# Reading the surface of PqqD with a nanobody

A methionine sits on a helix of the Actinomycetes coenzyme PQQ synthesis protein D (PqqD), a greasy side chain with aspartates and glutamates for neighbors. Our starting nanobody is modelled with its CDR2 and CDR3 loops against this helix.

The target: MRVHASPGVSAAILADGSLVLTSELTGSNYQYSSVNAAMWIALRQHGGDCDAAANMLAVVWGADPVNARADMEMWAEELCDAGLVHIGC

The starting nanobody: QVQLVESGGGLVQAGDSLRLSCAASGRTISGDDIGWFRQALGKEREFVAVISRRSGRTYYTDSVKGRFTISRDNAKNTVYLQMNSLKPEDTAVYYCARLDLALGGSIFDEGSYDYWGQGTQVTVSS

The predicted pose of the binder on its target:
């Protein structure tokens, strides 16, 4: 699964570590936890490759990489439903 | 007011199959991520399976992979858990629940689910 920001989407990391995604197309703002902020940064660092990003986060967090991939894939689908990303193969 | 209702539990022998159903009264669940948890006597409630609302992707706990299948029938507004090759270790109360990713947790943690059914008992005798 590869995840790319939709056109007109901008991201900000707030001082408390939370993530804000903003869509210029819909005018909507979405705020996510610091965990989701780490997922977003990992995706950007790995060209949107969910497997690579999740593997890195699993190492950093000392977590099961299979579970980290599942969590990232489910969050990516939520972002897609909100129009914030598109999902390719 | 959302209410999830499980059905299809019962007493069976090891090796048997059961199909559990999860339905919502008063609303459509086709737009929801729905999961199954189970709780054996004296144990914490544990994740079993979840189905994604958009892609139909499925995730399972390791102990049920290859034996259990979660599926969705949007025309019937129902999510199913097909349980094959049942073992005494599968004995538990089974709950369906709606995932809410806004809660900020893992899909494997019960704390990430905001609406729960009342549960249906599955008992597998050896």
């Amino acid at each position: 699964m590869r995840v790319h920001a939709s056109p007109g989407v901008s991201a900000a990391i707030l001082a408390d570590g939370s993530l804000v995604l903003t869509s210029e197309l819909t005018g909507s703002n979405y705020q996510y936890s610091s965990v989701n902020a780490a997922m977003w940064i990992a995706l950007r660092q790995h060209g949107g490759d969910c497997d690579a990003a999740a593997n890195m986060l699993a190492v950093v967090w000392g977590a099961d990489p299979v579970n980290a991939r599942a969590d990232m894939e489910m969050w990516a689908e939520e972002l897609c439903d909100a129009g914030l990303v598109h999902i390719g193969c | 007011q959302v209410q999830l209702v499980e059905s299809g539990g019962g007493l069976v022998q090891a090796g048997d199959s059961l199909r559990l159903s999860c339905a919502a009264s008063g609303r459509t669940i086709s737009g929801d991520d729905i999961g199954w948890f189970r709780q054996a006597l004296g144990k914490e409630r544990e994740f079993v399976a979840v189905i994604s609302r958009r892609s139909g992707r499925t995730y399972y706990t390791d102990s049920v992979k290859g034996r259990f299948t979660i599926s969705r029938d949007n025309a019937k507004n129902t999510v199913y858990l097909q349980m094959n090759s049942l073992k005494p270790e599968d004995t538990a109360v089974y709950y369906c629940a709606r995932l809410d990713l806004a809660l900020g947790g893992s899909i494997f943690d019960e704390g990430s689910y905001d609406y729960w059914g009342q549960g249906t008992q599955v008992t597998v005798s050896s």

All structures and binding outcomes here are computational estimates, and none has been measured. Numbering runs sequentially along each chain rather than following an antibody scheme. Mutations are always in the nanobody, and each mutant is made from, and compared with, the best design so far: the incumbent.

## 1. Tyr59Met

Tyr59 in CDR2 rests against the target's Ala70 and Met74 and hydrogen-bonds to Glu73. What does methionine do to the interaction?

It loosens it greatly, the prediction says. Met59 touches only Ala70. Tyrosine probably suits this spot because its ring covers nonpolar surface while its hydroxyl reaches an acid.

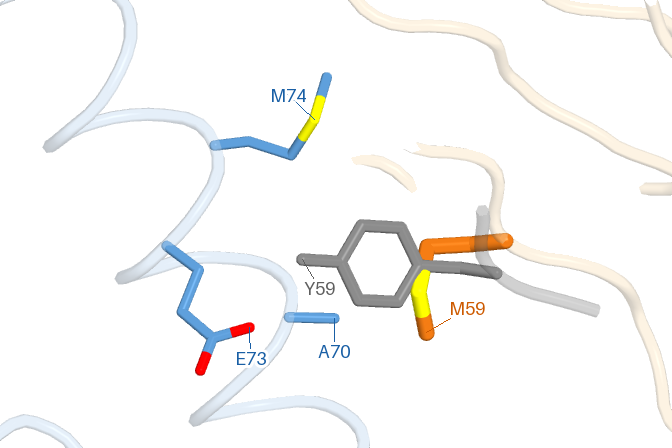
Tyr59Met by the target's Ala70, Glu73 and Met74, with the old side chain gray, the new one orange and target residues blue. Only one of the repeated predictions is pictured each time, with dashes for its possible hydrogen bonds; the discussion ignores those that don't recur across predictions.

## 2. Arg53His

Arg53 in CDR2 lies against the target's Asp81 and forms a salt bridge with it. Does histidine improve or worsen binding?

Neither; the prediction looks neutral, and the incumbent stays. His53 only grazes Asp81, so the bridge seems dispensable, perhaps because exposed charges are well satisfied by water.

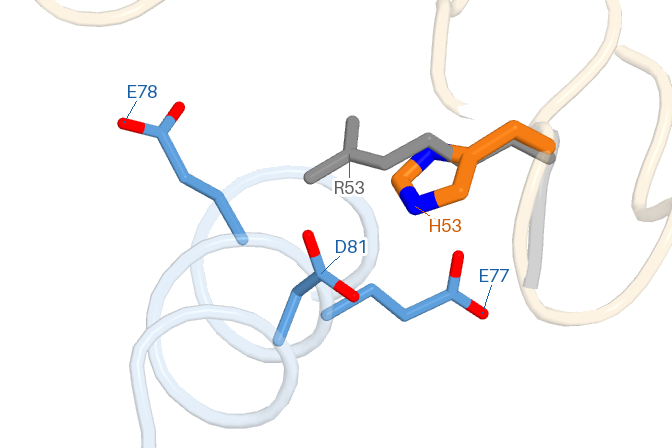
Arg53His near the target's Glu77, Glu78 and Asp81.

## 3. Phe108Leu

Phe108 in CDR3 covers the target's Asn67, Ala70 and Asp71. Is leucine a help, a hindrance or neither?

A predicted hindrance. Leu108 keeps only Asn67, and the nanobody's Arg57 loses its salt bridge to the target's Glu77. Leucine may be too short to span this stretch of helix.

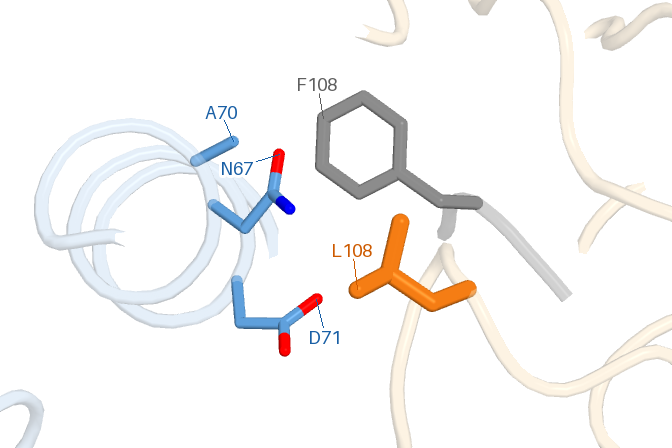
Phe108Leu beside the target's Asn67, Ala70 and Asp71.

## 4. Leu101Phe

Leu101 in CDR3 leans on the target's Glu78. Is phenylalanine a neutral change?

No, it is predicted to be beneficial, and this mutant becomes the incumbent. Phe101 keeps Glu78 and also reaches Tyr32, Met74 and Trp75. The broad ring likely fills an aromatic, nonpolar nook between the target's helix and a neighboring strand.

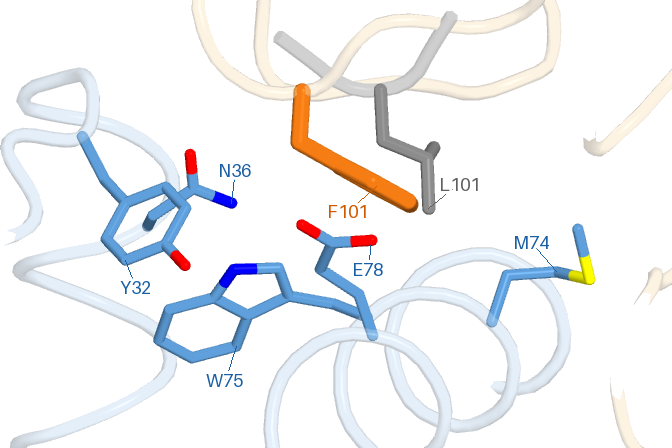
Leu101Phe among the target's Tyr32, Met74, Trp75 and Glu78.

## 5. Ile107Asn

Ile107 in CDR3 sits on the target's Ala70 and Met74, with a backbone hydrogen bond to Asp71. How does asparagine affect the interaction?

The modelled interaction becomes much looser. Asn107 keeps the backbone bond and Met74, and adds a hydrogen bond to Asp71, but lets go of Ala70. The nanobody's Arg57 also loses its bridge to Glu77. The new bond apparently cannot repay putting a polar amide on a greasy patch.

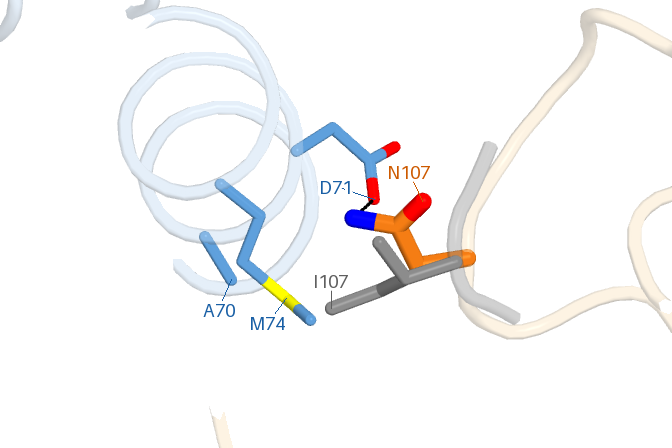
Ile107Asn against the target's Ala70, Asp71 and Met74.

## 6. Ser55Arg

Ser55 in CDR2 hydrogen-bonds to the target's Glu77. Is binding better or worse with arginine?

Neither, by the prediction, so serine stays. Arg55 lies along Glu77 without forming a salt bridge, while its neighbor Arg57 settles against the target's Glu73 and Glu77. The extra packing may simply offset the lost hydrogen bond.

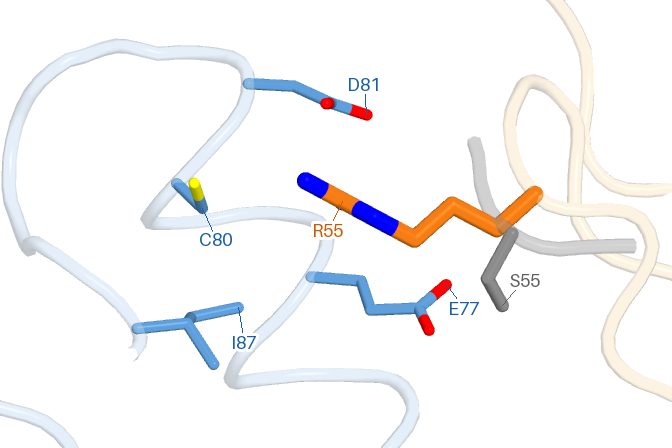
Ser55Arg near the target's Glu77, Cys80 and Asp81.

## 7. Gly104Ala

Gly104 in CDR3 just brushes the target's Ser33 and Asn36. What is the verdict on alanine?

It is expected to hinder binding. Ala104 hardly meets the target either, skimming Ser33 and Val35, but the nanobody's Phe101 trades Glu78 for Met39 and Asp71, and Arg53 loses a salt bridge to Glu78. Glycine may permit a loop shape that alanine disturbs.

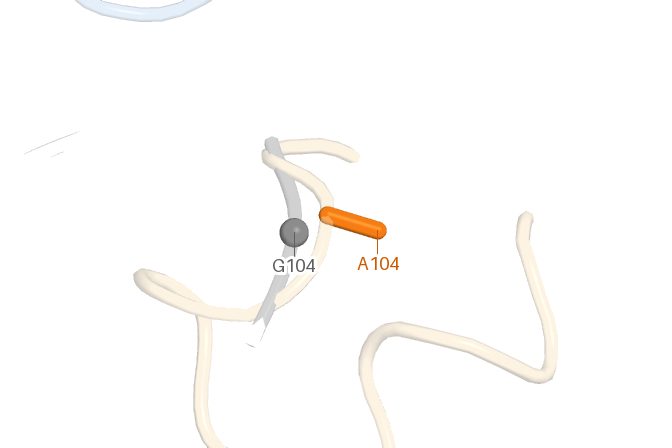
Gly104Ala, with no target residue close enough to be drawn.

## 8. Tyr59Arg and Ser106Pro

Tyr59 contacts the target's Ala70, Glu73 and Met74, while Ser106 in CDR3 hydrogen-bonds to Asp71. Is this pair of mutations neutral?

No, it is computed to be highly detrimental. The pose shifts: Arg59 lies by Asn67 and Ala70 and forms a salt bridge with Asp71, while Pro106 meets Val35. The nanobody's Ile107 loses Ala70 and its backbone bond to Asp71. Either mutation could be responsible, though losing Tyr59 was already costly in mutant 1.

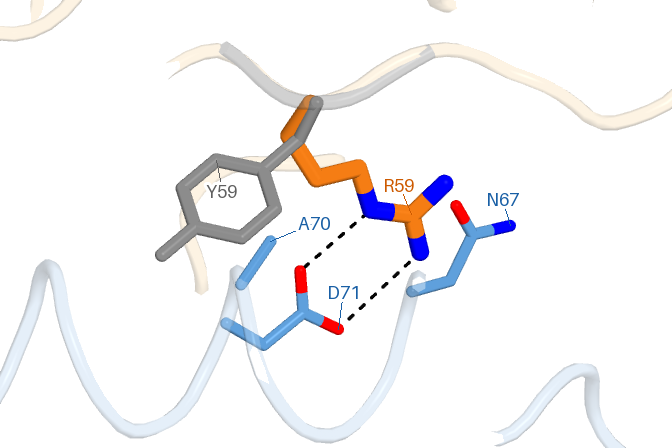
Tyr59Arg by the target's Asn67, Ala70 and Asp71, with the old binder laid onto the new pose.

## 9. Ser52Ile

Ser52 in CDR2 touches the target's Met74 and hydrogen-bonds to Glu77. What does isoleucine do to the interaction?

The predicted interaction is far weaker. The mutant finds no reliable placement on the target, so its contacts cannot be read. Plausibly, a bulky branched side chain does not fit here, and it has no hydroxyl to offer Glu77.

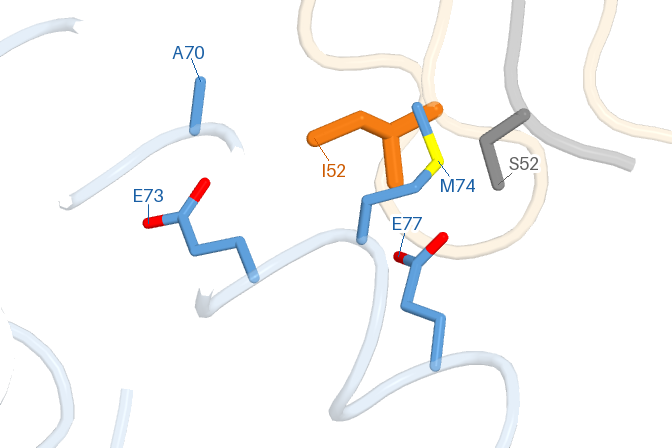
Ser52Ile near the target's Ala70, Glu73, Met74 and Glu77.

## 10. Phe101His

Phe101 nestles among the target's Tyr32, Met74, Trp75 and Glu78. Does histidine improve or worsen binding?

It worsens predicted binding. His101 retains Met74 and Glu78 but misses both aromatic residues. A smaller, more polar ring seems a poor filler for this nook.

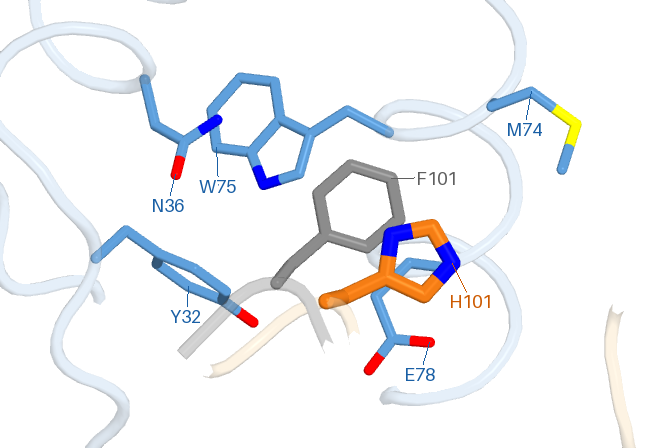
Phe101His among the target's Tyr32, Met74, Trp75 and Glu78.

## 11. Ala102Gln

Ala102 in CDR3 makes only glancing contact with the target's Gln31. Does glutamine help, hinder or do neither?

It helps in the model, giving a new incumbent. Gln102 lies against Tyr30 and Tyr32 and hydrogen-bonds to the backbone of Gln31, while the nanobody's Phe101 gains a backbone bond to Glu78. Glutamine's length and amide tip likely let it engage a strand that alanine could scarcely reach.

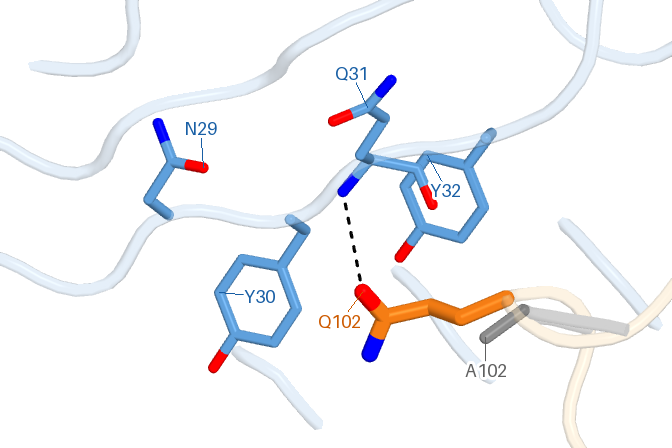
Ala102Gln along the target's Tyr30, Gln31 and Tyr32.

## 12. Phe108Arg

Phe108 still spans the target's Asn67, Ala70 and Asp71. Is arginine a neutral change?

Yes, it is predicted to be neutral, and phenylalanine stays. Arg108 hydrogen-bonds to Asn67, including its backbone, and forms a salt bridge with Asp71, though the nanobody's Ile107 slips off Ala70. Unlike leucine, arginine reaches both Asn67 and Asp71, so polar bonds can apparently stand in for the ring.

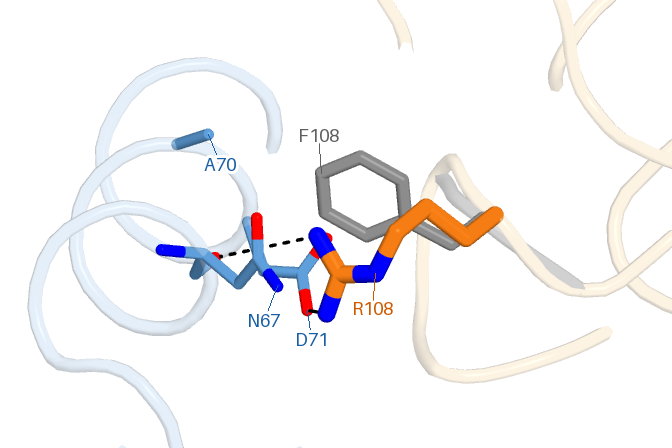
Phe108Arg beside the target's Asn67, Ala70 and Asp71.

## 13. Arg57Lys and Ser106Tyr

Arg57 in CDR2 forms salt bridges with the target's Glu73 and Glu77, and Ser106 hydrogen-bonds to Asp71. What do lysine and tyrosine together do to the interaction?

They loosen it sharply in the model. Lys57 bridges only to Glu73, Tyr106 leaves Asp71 for Val35 and Trp61, and the nanobody's Phe101 loses its backbone bond to Glu78. Lysine lacks arginine's forked tip and tyrosine is much bulkier than serine, but their effects cannot be separated.

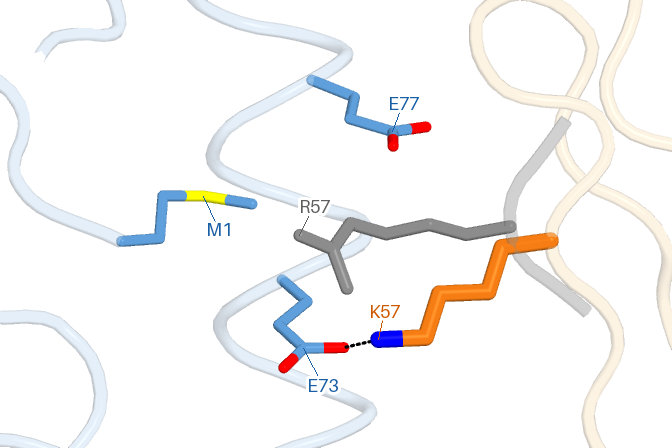
Arg57Lys near the target's Met1, Glu73 and Glu77.

## 14. Arg53Phe and Gly105Asp

Arg53 pairs with the target's Asp81, while Gly105 in CDR3 hovers near Ser33, Val35, Asn36, Met39 and Asp71. Do these mutations improve or worsen binding?

They improve predicted binding, and both enter the incumbent. Phe53 scarcely reaches Asp81, whereas Asp105 hydrogen-bonds to Ser33 and rests against it and Val35. The nanobody's Ser52 and Arg57 also settle against Glu77 and Glu73, respectively. The new foothold at Ser33 is a tempting explanation, but neither mutation is tested alone.

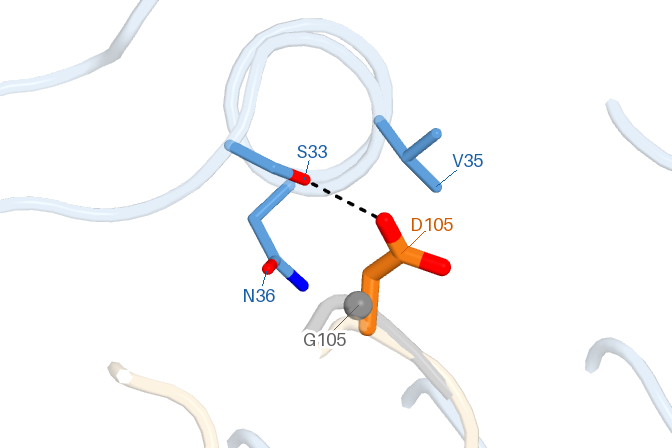
Gly105Asp by the target's Ser33, Val35 and Asn36.

## 15. Asp105Gln

Asp105 touches the target's Ser33 and Val35, hydrogen-bonding to the serine. Is glutamine a help, a hindrance or neither?

A hindrance, says the prediction. Gln105 keeps the hydrogen bond and Val35 but sits less snugly against Ser33. The contacts change little; aspartate's shorter reach or its charge may suit the spot better.

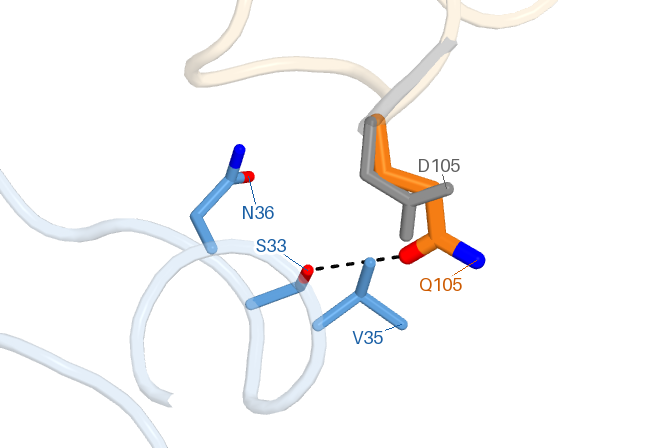
Asp105Gln by the target's Ser33, Val35 and Asn36.

## 16. Ser55Asp

Ser55 still offers its hydrogen bond to the target's Glu77. Is aspartate a neutral change?

No, the computed effect is detrimental. Asp55 places a negative charge beside Glu77, and the nanobody's Ser52 and Arg54 lose packing against Glu77 and Asp81, respectively. Since arginine was tolerated here, repulsion is a likelier cause than size.

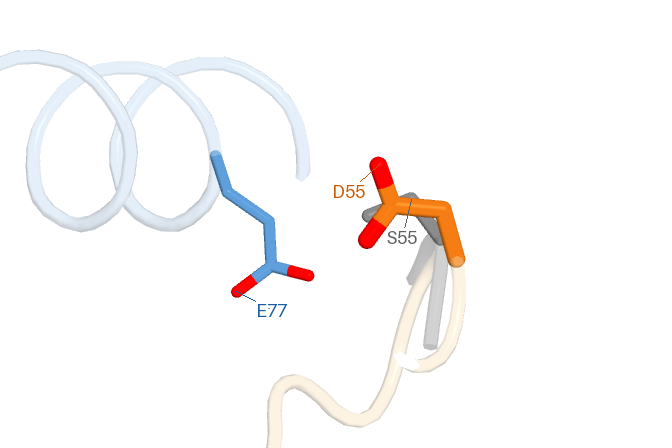
Ser55Asp next to the target's Glu77.

## 17. Leu99Ile and Phe101Leu

Both CDR3 residues touch the target's Met74, and Phe101 also contacts Tyr32, Trp75 and Glu78. How does the pair of mutations affect the interaction?

It is predicted to loosen it considerably. Ile99 still meets Met74, and Leu101 keeps everything except Tyr32, but the nanobody's Val50, Ser52 and Arg57 lose packing along the helix. Giving up the ring probably contributes, given mutant 4; the share due to Ile99 is unknown.

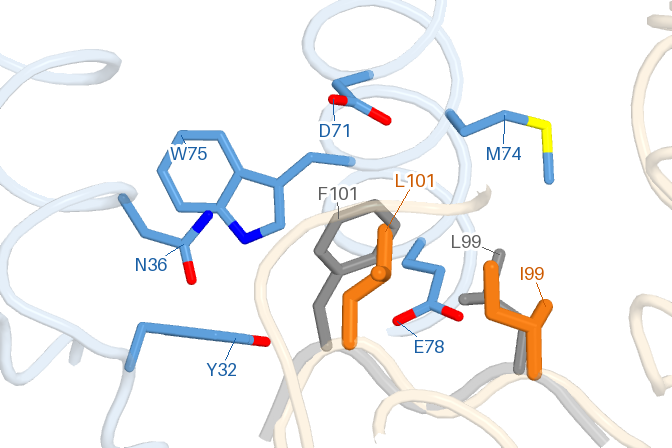
Leu99Ile and Phe101Leu near the target's Tyr32, Met74, Trp75 and Glu78.

## 18. Leu99Arg

Leu99 lies against the target's Met74. Is binding better or worse with arginine?

Far worse, according to the model. Arg99 gains a salt bridge to Glu78 but abandons Met74, as does the nanobody's Val50. Nonpolar cover for the methionine appears to be worth more than the new charge pair.

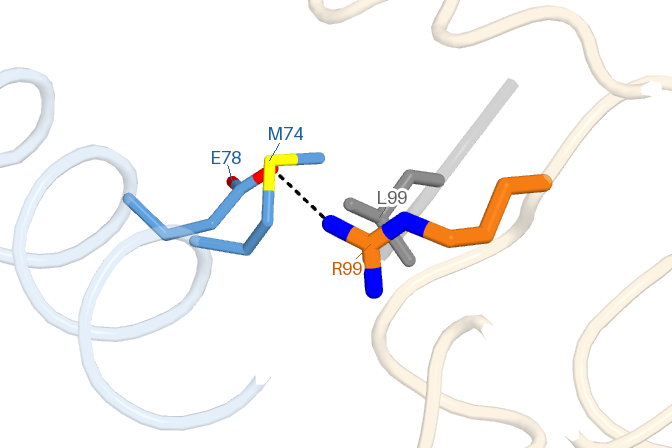
Leu99Arg by the target's Met74 and Glu78.

## 19. Phe101Leu and Phe108Ile

Phe101 sits among the target's Tyr32, Met74, Trp75 and Glu78, and Phe108 covers Asn67, Ala70 and Asp71. What is the verdict on replacing both?

A major predicted hindrance. Leu101 loses Tyr32, Ile108 makes no lasting contact, and the nanobody's Gln102 drops its bond to the Gln31 backbone. Both mutations may contribute, since shorter aliphatic side chains fared worse than phenylalanine at each position separately.

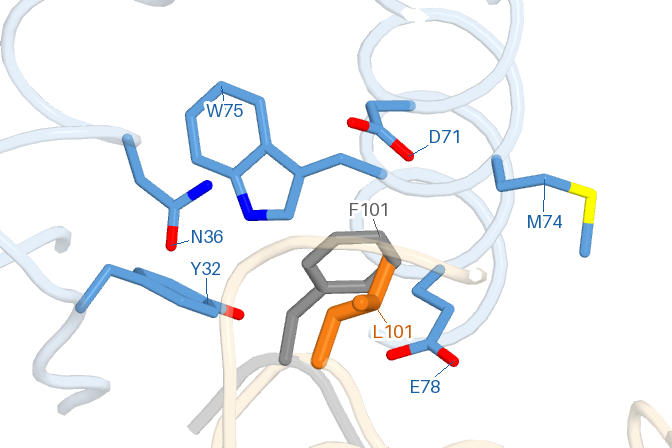
Phe101Leu among the target's Tyr32, Met74, Trp75 and Glu78.

## What PqqD wants from a binder

The best design is mutant 14, carrying Arg53Phe, Leu101Phe, Ala102Gln and Gly105Asp. Its modelled interface is confident, and its predicted binding is far better than that of the starting nanobody.

The final sequence: QVQLVESGGGLVQAGDSLRLSCAASGRTISGDDIGWFRQALGKEREFVAVISFRSGRTYYTDSVKGRFTISRDNAKNTVYLQMNSLKPEDTAVYYCARLDFQLGDSIFDEGSYDYWGQGTQVTVSS

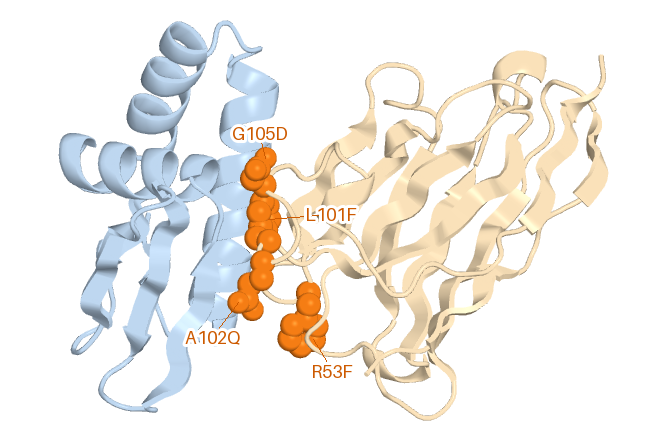
The final complex, with the target pale blue, the nanobody pale orange and side chains that differ from the start as orange spheres.

The predictions favor nonpolar cover around the target's Met74 and Ala70, supplied by the nanobody's Tyr59, Leu99 and Ile107. Beside them, position 101 does best with a large hydrophobic ring reaching the target's Tyr32 and Trp75. Position 108 needs the reach to span Asn67 and Asp71, which phenylalanine and arginine both have.

Around that core, the predictions favor well-placed polar groups. The nanobody's Ser52, Ser55, Arg57 and Tyr59 hydroxyl serve the target's Glu73 and Glu77, and Ser106 serves Asp71, although Arg57 and Ser106 were only changed alongside other residues. Gln102 and Asp105 extend the interface to the target's Tyr30 through Val35. Position 53 seems permissive.

They disfavor bulk at nanobody position 52, a negative charge at 55, even alanine at 104, and shorter side chains at 101 and 108. Acidic as this site is, avoid trading away cover of the target's Met74 or Ala70 for a new salt bridge or hydrogen bond: at positions 99 and 107, that exchange carries a large predicted cost.